The binder covered a surface of a putative acetyltransferase from Alkalimonas where helices, strands and loops meet. The helices presented amide and hydrophobic side chains, while the strands and loops mixed nonpolar patches with charged groups. All structures and changes in binding described here were computed, and none was measured.

Target sequence: MIRKATQDDFAELSELWLRASCQAHPFIAEDFWQQQQMAMQHNYLPLARNYVYQAAPASPIAGFASVVQHKLAALFVAPEQQGQGIGWTLLTHVTQLQPLLELDVFEQNLDALRFYYRFGCRLKERGLHPETQAWQLTLVYP

Starting minibinder, 64 residues: MDETIESLAEAGLGYTPEQRELLAEYLQEVKDRRGEDAFASVLAKMMNGQFNPEFLLEWKRRRR

Predicted structure:
């Protein structure tokens, strides 16, 4: 059900990431997303520890989580598979592999905050993050 | 310049050439001066599509 990604998975993961991101930002130009997809596949995913959710070995990947150091860098579920507890299952797996997990959430993202707080994450700090030029909450688990 | 950082900066797609050069400088400074945990935090923001390239122009202005 959950397994570590290999290099052969990265194209499918970047496509999943693209679909989830395009759902959130539908007016952004197609070639911008295509270029971001290539960066995800060739530059970002190889630098992370990546875990995938599959219902069966031949099934499409339905979600993934990426970790860099102790940071949760990505948690994405295919739009058509959302609402089935896949994100929770991925996060459970990742937190069982590490003594500490941190993540940043925009303070206005109430749905994400509700999800992470229900999971058992707690607020470490609030700050203006220069790289995003936005207020974010840093959450930690446990 | 770290080879990984050069690759990441070239992958900064949709950035102007100035923004890509600044990205490489910024990533290198983060790694050298703030350490691997800070570098991981910036990379996570890039993977989530949260990194704002306009920050690089602000950073350039303030470091001088």
């Amino acid at each position: 059900m959950i397994r570590k990604a290999t290099q052969d998975d990265f194209a499918e993961l970047s496509e999943l990431w693209l679909r989830a991101s395009c759902q959130a930002h539908p007016f952004i130009a197609e070639d911008f997303w295509q270029q971001q997809q290539m960066a995800m596949q060739h530059n970002y995913l190889p630098l992370a520890r990546n875990y995938v959710y599959q219902a069966a070995p031949a099934s499409p990947i339905a979600g993934f989580a990426s970790v860099v150091q102790h940071k949760l860098a990505a948690l994405f579920v295919a739009p058509e598979q959302q609402g089935q507890g896949i994100g929770w299952t991925l996060l459970t797996h990742v937190t069982q592999l590490q003594p500490l997990l941190e993540l940043d959430v925009f303070e206005q993202n109430l749905d994400a905050l509700r999800f992470y707080y229900r999971f058992g994450c707690r607020l470490k700090e609030r700050g203006l993050h220069p790289e995003t030029q936005a207020w974010q909450l840093t959450l930690v688990y446990p | 310049m770290d080879e990984t950082i050069e690759s990441l900066a070239e992958a900064g797609l949709g950035y102007t050439p100035e923004q890509r050069e600044l990205l490489a400088e910024y990533l290198q400074e983060v790694k050298d001066r703030r350490g691997e945990d800070a570098f991981a935090s910036v990379l996570a923001k890039m993977m989530n599509g949260q990194f704002n390239p306009e920050f690089l122009l602000e950073w350039k202005r303030r470091r001088r």

Each trial made substitutions in the working design, the best binder up to that point.

## Trial 1: L13I + V42Y

L13I + V42Y was predicted to weaken binding. The binder's loop residue L13 had rested against target Q35, and V42, in helix 3, against target E131. The variant could not be placed reliably, so its contacts offered no explanation.

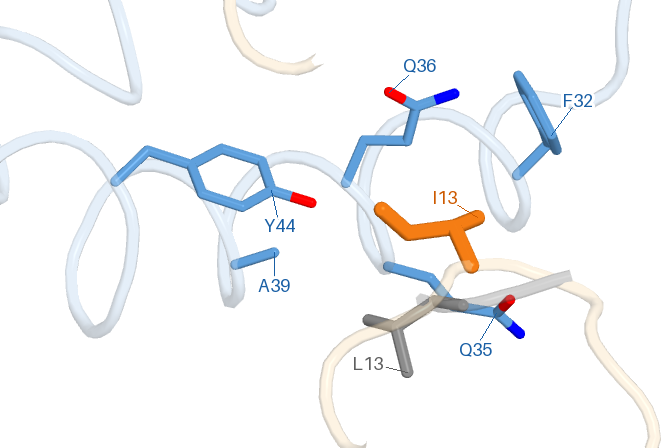
L13I near target F32, Q35 and Q36, with the old side chain gray, the new one orange and target residues blue. Here and below, any dashes link polar atoms that lie close in one sampled model; the text follows the consensus of the predictions, so the two can differ.

## Trial 2: M47Q + F51Y

Predicted binding weakened sharply with M47Q + F51Y. Binder M47, in helix 3, had packed against target M40, Y44 and A73, and loop residue F51 against target E131. Both substitutions added polarity at packing positions, a possible cause, but no dependable complex emerged.

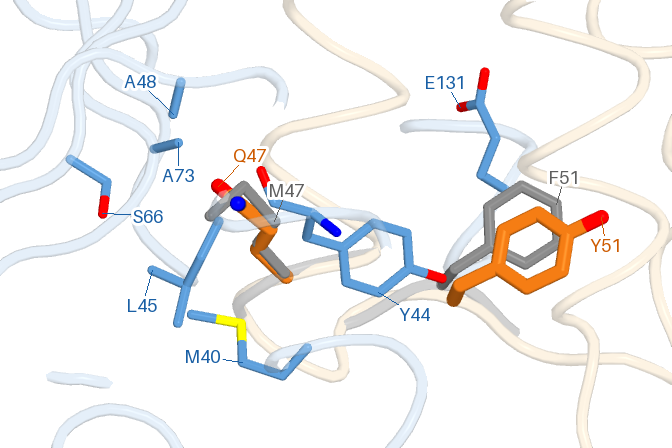
M47Q + F51Y with target M40, Y44, A73 and E131.

## Trial 3: A44F

A44F was predicted to weaken binding. The alanine's methyl group, on helix 3, had met target A73. The new binding mode was uncertain, but a phenyl ring may have been too large for that space.

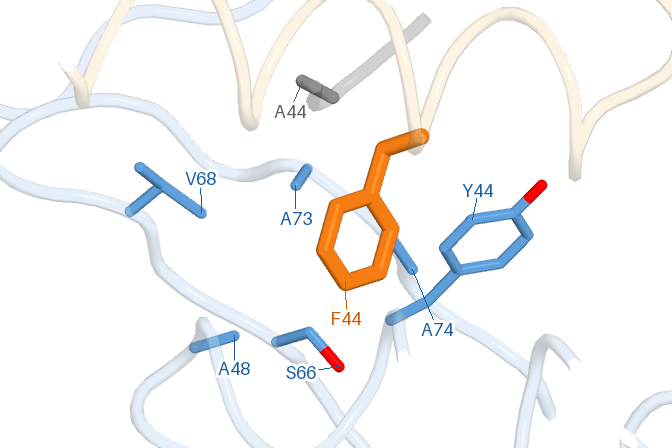
A44F among target Y44, V68, A73 and A74.

## Trial 4: S41T

S41T left predicted binding essentially unchanged and was not kept. This helix 3 serine had only grazed target K71 and D104. Threonine hydrogen-bonded to K71, but binder N48 lost its bond to the target A73 backbone, so gains and losses may have cancelled.

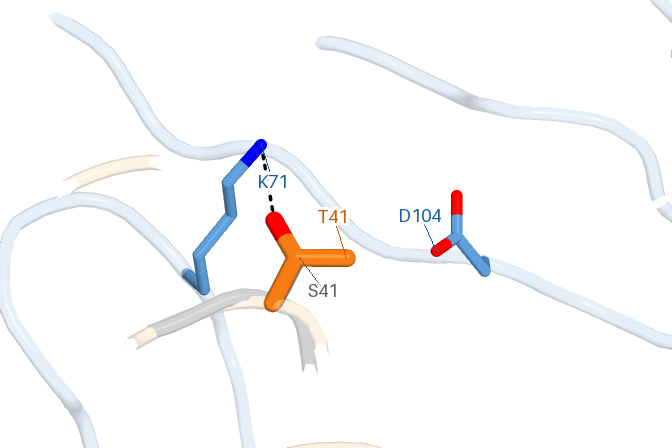
S41T beside target K71 and D104.

## Trial 5: G14V + M46L

G14V + M46L was predicted to strengthen binding and became the working design. In the loop, valine brushed target F32 as well as Q35, while leucine in helix 3 preserved methionine's packing on target Y44. Binder M47 also reached target L45 and A48. Both new residues are less flexible than the old, which may have steadied the interface, though neither was tested alone.

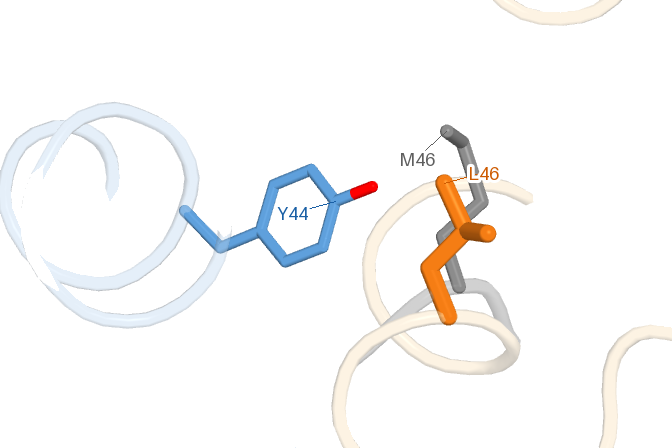
M46L beside target Y44.

## Trial 6: Y26W + S41H

Y26W + S41H weakened predicted binding. Binder Y26, in helix 2, had packed on and hydrogen-bonded to target E131; tryptophan, which lacks the hydroxyl, made no lasting contact. Histidine lay against target K71, but the binder shifted, and its R34 and V42 also let go of E131.

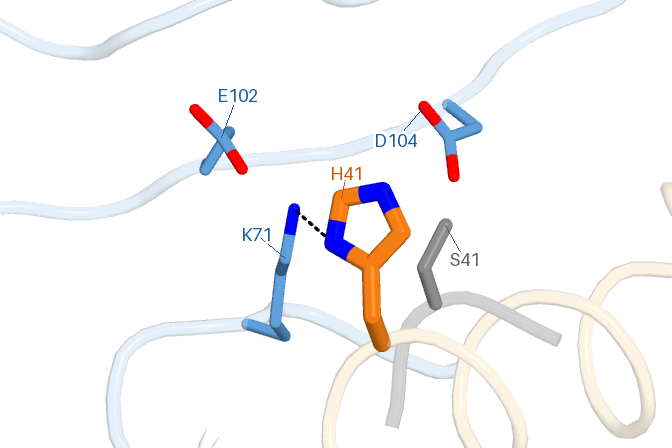
S41H with target K71, E102 and D104.

## Trial 7: T4D + D37L + K45S + F55H

T4D + D37L + K45S + F55H was predicted to weaken binding greatly. Binder K45, in helix 3, had formed a salt bridge with target D104 and a hydrogen bond with H129; the short, neutral serine made neither. Position 4 lost its contact with target F106, L37 packed on target H70, and H55 bonded to the target P130 backbone but left Q133. Losing the lysine was a plausible cause, though not an isolated one.

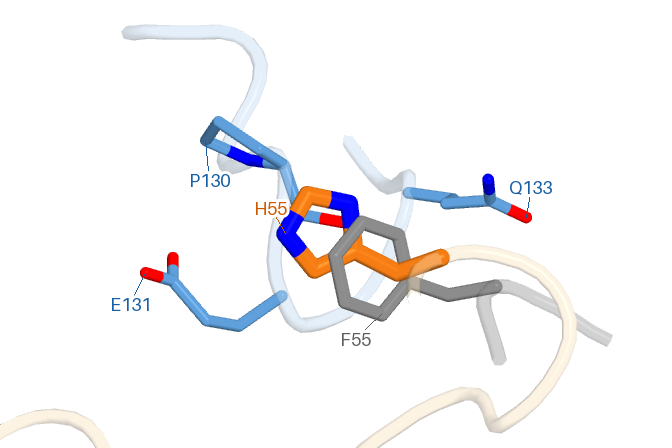
F55H with target P130, E131 and Q133.

## Trial 8: G12Q

G12Q was predicted to strengthen binding greatly and was carried forward. The loop glycine had made no stable contact, whereas glutamine hydrogen-bonded to target Q36 and Y44. Its amide, able to donate and accept hydrogen bonds, probably tied the loop to the target's helices. Nearby, binder S7 regained a bond to target N43, and V14 settled against target F32.

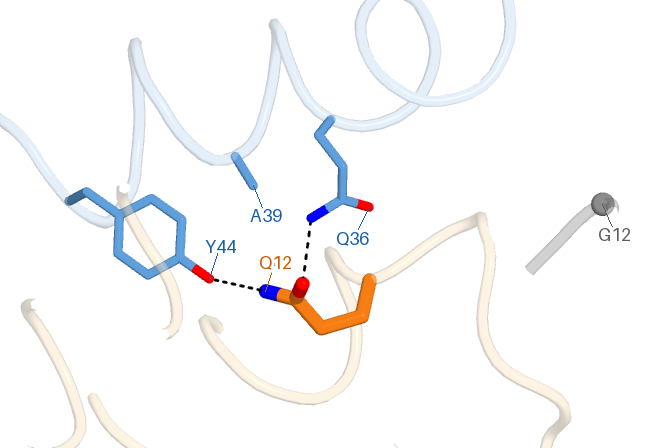
G12Q with target Q36, A39 and Y44, the old binder superimposed on the new pose.

## Trial 9: L8M + A11I + L46F + F51W

Modelled binding weakened markedly with L8M + A11I + L46F + F51W. In helix 1, L8 had packed on target N43 and Y44, and A11 on target A39; neither replacement held a contact. F46 stayed on target Y44, but W51 left target E131 for a backbone bond to Q36. The binder had moved, perhaps to accommodate the added bulk.

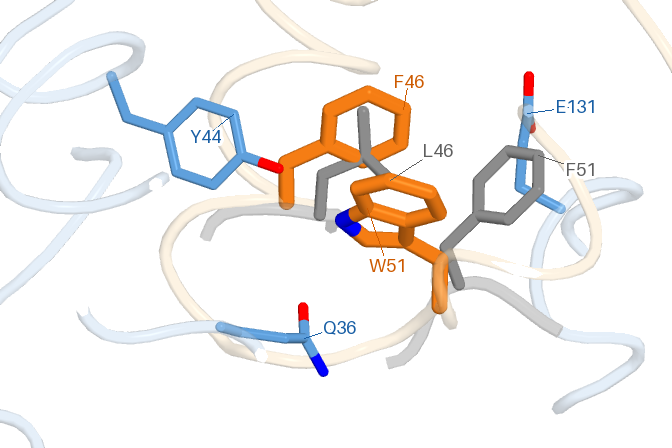
L46F + F51W with target Q36, Y44 and E131.

## Trial 10: L13A

L13A made little difference to predicted binding and was set aside. Leucine had only skimmed target Q35 and Q36. Alanine packed on Q35, and the binder backbone at positions 13 and 14 bonded to Q36, yet these contacts brought no clear benefit.

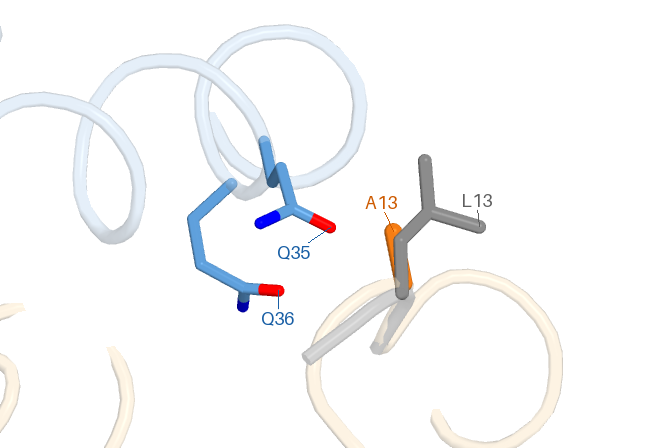
L13A beside target Q35 and Q36.

## Trial 11: V14N + K45R + M47F + N48Q

V14N + K45R + M47F + N48Q was predicted to weaken binding. N14 added hydrogen bonds to target F32 and Q36, R45 added a salt bridge to target E131, F47 extended to target L45, S66 and A74, and Q48 kept the bond to target A73. Although some packing was lost, including that of binder E36 on target Q69, the contacts did not explain the decline.

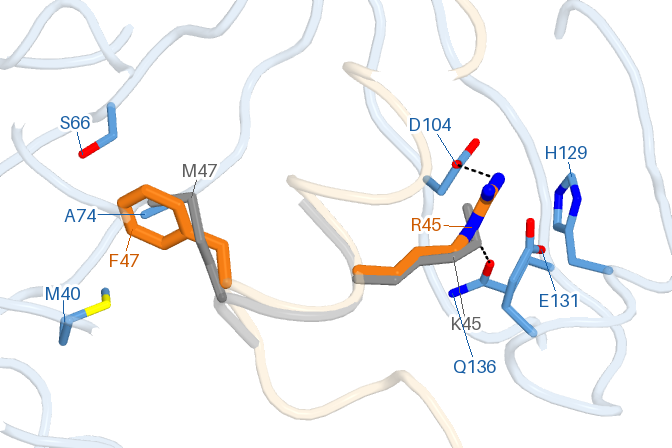
K45R + M47F with target M40, S66, A74, D104 and E131.

## Trial 12: S41E

With S41E, predicted binding weakened. The longer glutamate packed on target K71 but brought its negative charge close to target D104. Repulsion was the likely cost, consistent with the tolerance of neutral threonine here.

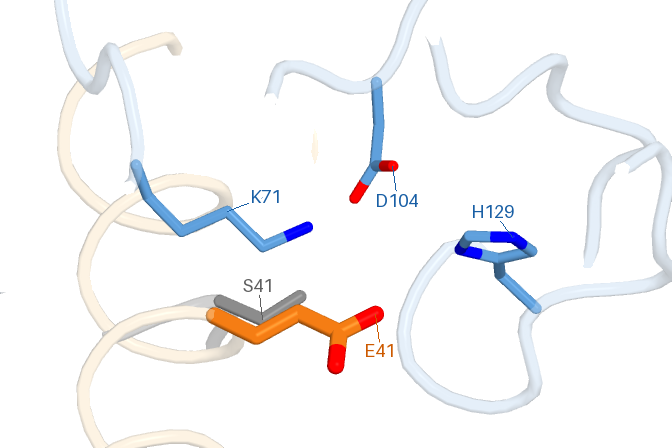
S41E with target K71, D104 and H129.

## Trial 13: L8E + F55Y

L8E + F55Y was predicted to weaken binding severely. In helix 4, tyrosine retained phenylalanine's packing on target P130, E131 and Q133. Glutamate lost leucine's hold on target N43 and Y44, and the binder shifted, shedding contacts at T4, S7 and A11. This suggested that a charge at position 8 had dislodged helix 1.

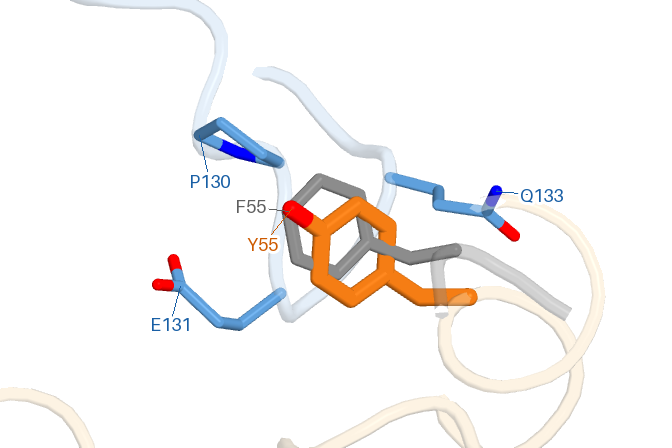
F55Y with target P130, E131 and Q133.

## Trial 14: L13A + R34K + M47V + R64Q

L13A + R34K + M47V + R64Q strengthened predicted binding and entered the working design. The loop backbone again bonded to target Q36. V47 gave up target A73 but kept the packing on M40 and Y44 and the backbone bond to W17. K34 lost arginine's salt bridge to target E131, and position 64 remained outside the interface. Since L13A alone had been neutral, the gain apparently required something else in the set.

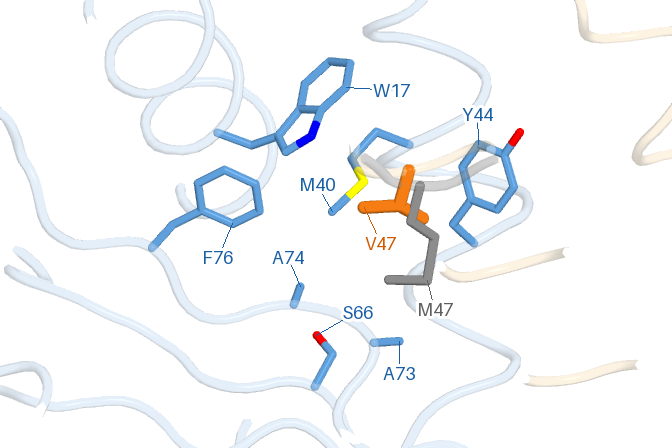
M47V among target W17, M40, Y44 and A73.

## Trial 15: A40M

A40M was predicted to weaken binding substantially. This helix 3 alanine had fitted against target V68, Q69 and K71. Methionine kept V68 but stretched toward target Y44 and L47, apparently crowding out other partners: binder Q12 lost its bond to Y44, and T4 its packing on L47.

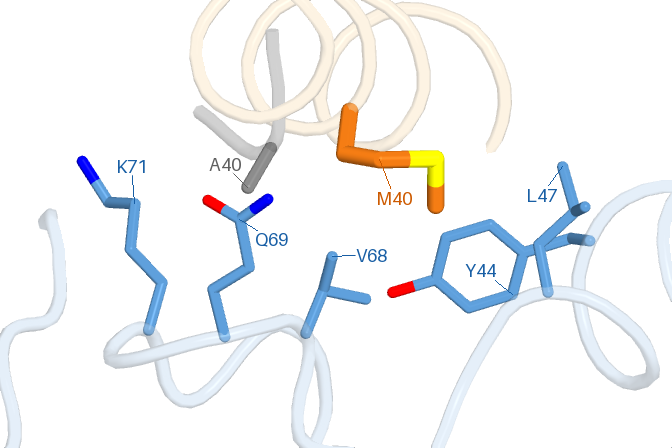
A40M with target Y44, L47, V68, Q69 and K71.

## Trial 16: A11K + K45S + L46F + F51M

Computed binding became far weaker with A11K + K45S + L46F + F51M. The set removed the lysine paired with target D104 and altered the residues lying on target A39, Y44 and E131. With no trustworthy model of the complex, the cause remained open.

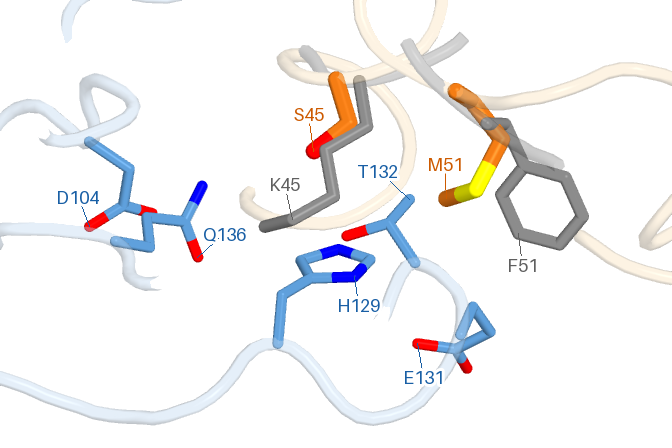
K45S + F51M with target D104, H129 and E131.

## Trial 17: A44L + N48G

A44L + N48G was predicted to weaken binding greatly. Leucine still packed on target A73, but glycine lost asparagine's bond to that residue's backbone, and the binder loop lost its backbone bonds to target Q36. Extra bulk at position 44, the missing amide or a looser helix 3 could each have contributed.

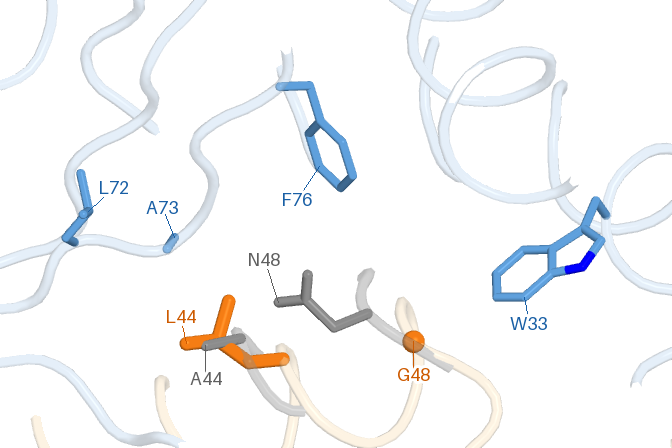
A44L + N48G with target W33, L72, A73 and F76.

## Trial 18: F51Y

F51Y alone sharply weakened predicted binding. Phenylalanine had lain against target E131, and the variant had no reliable placement. The site may not accommodate an added hydroxyl, which could also account for the loss in trial 2.

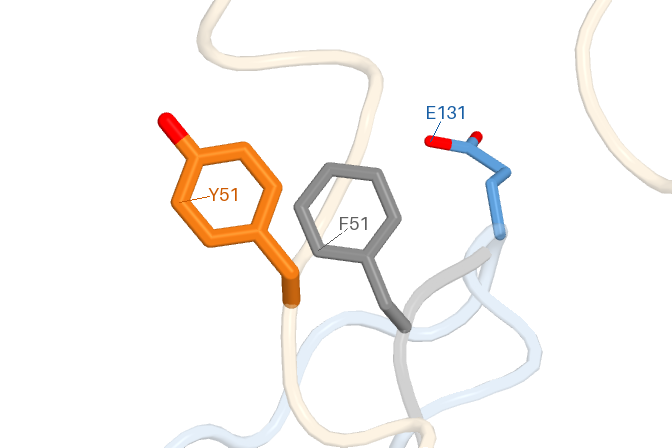
F51Y beside target E131.

## What the target wants

The best design came from trial 14 and carried G12Q + L13A + G14V + R34K + M46L + M47V + R64Q. It was predicted to bind far more strongly than the start.

Final sequence: MDETIESLAEAQAVYTPEQRELLAEYLQEVKDRKGEDAFASVLAKLVNGQFNPEFLLEWKRRRQ

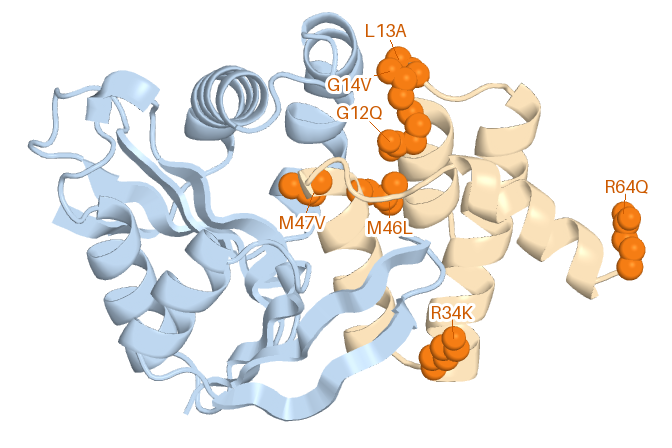
The final complex, with the target pale blue, the binder pale orange and side chains that differ from the start as orange spheres.

Against the target's helices, the predictions favored glutamine at binder position 12, the clearest single gain, bonding to target Q36 and Y44. They also favored aliphatic side chains at binder positions 8, 46 and 47 around that tyrosine. Across the strands and loops, the preferred designs kept binder K45 paired with target D104, binder N48 bonded to the target A73 backbone, and binder Y26 and F51 against target E131, although of these only F51 was tested alone.

The predictions argued against enlarging the binder's alanines at 40 and 44, placing a negative charge at 41 or probably at 8, and adding a hydroxyl to F51. They favored side chains that fitted while leaving neighboring contacts intact.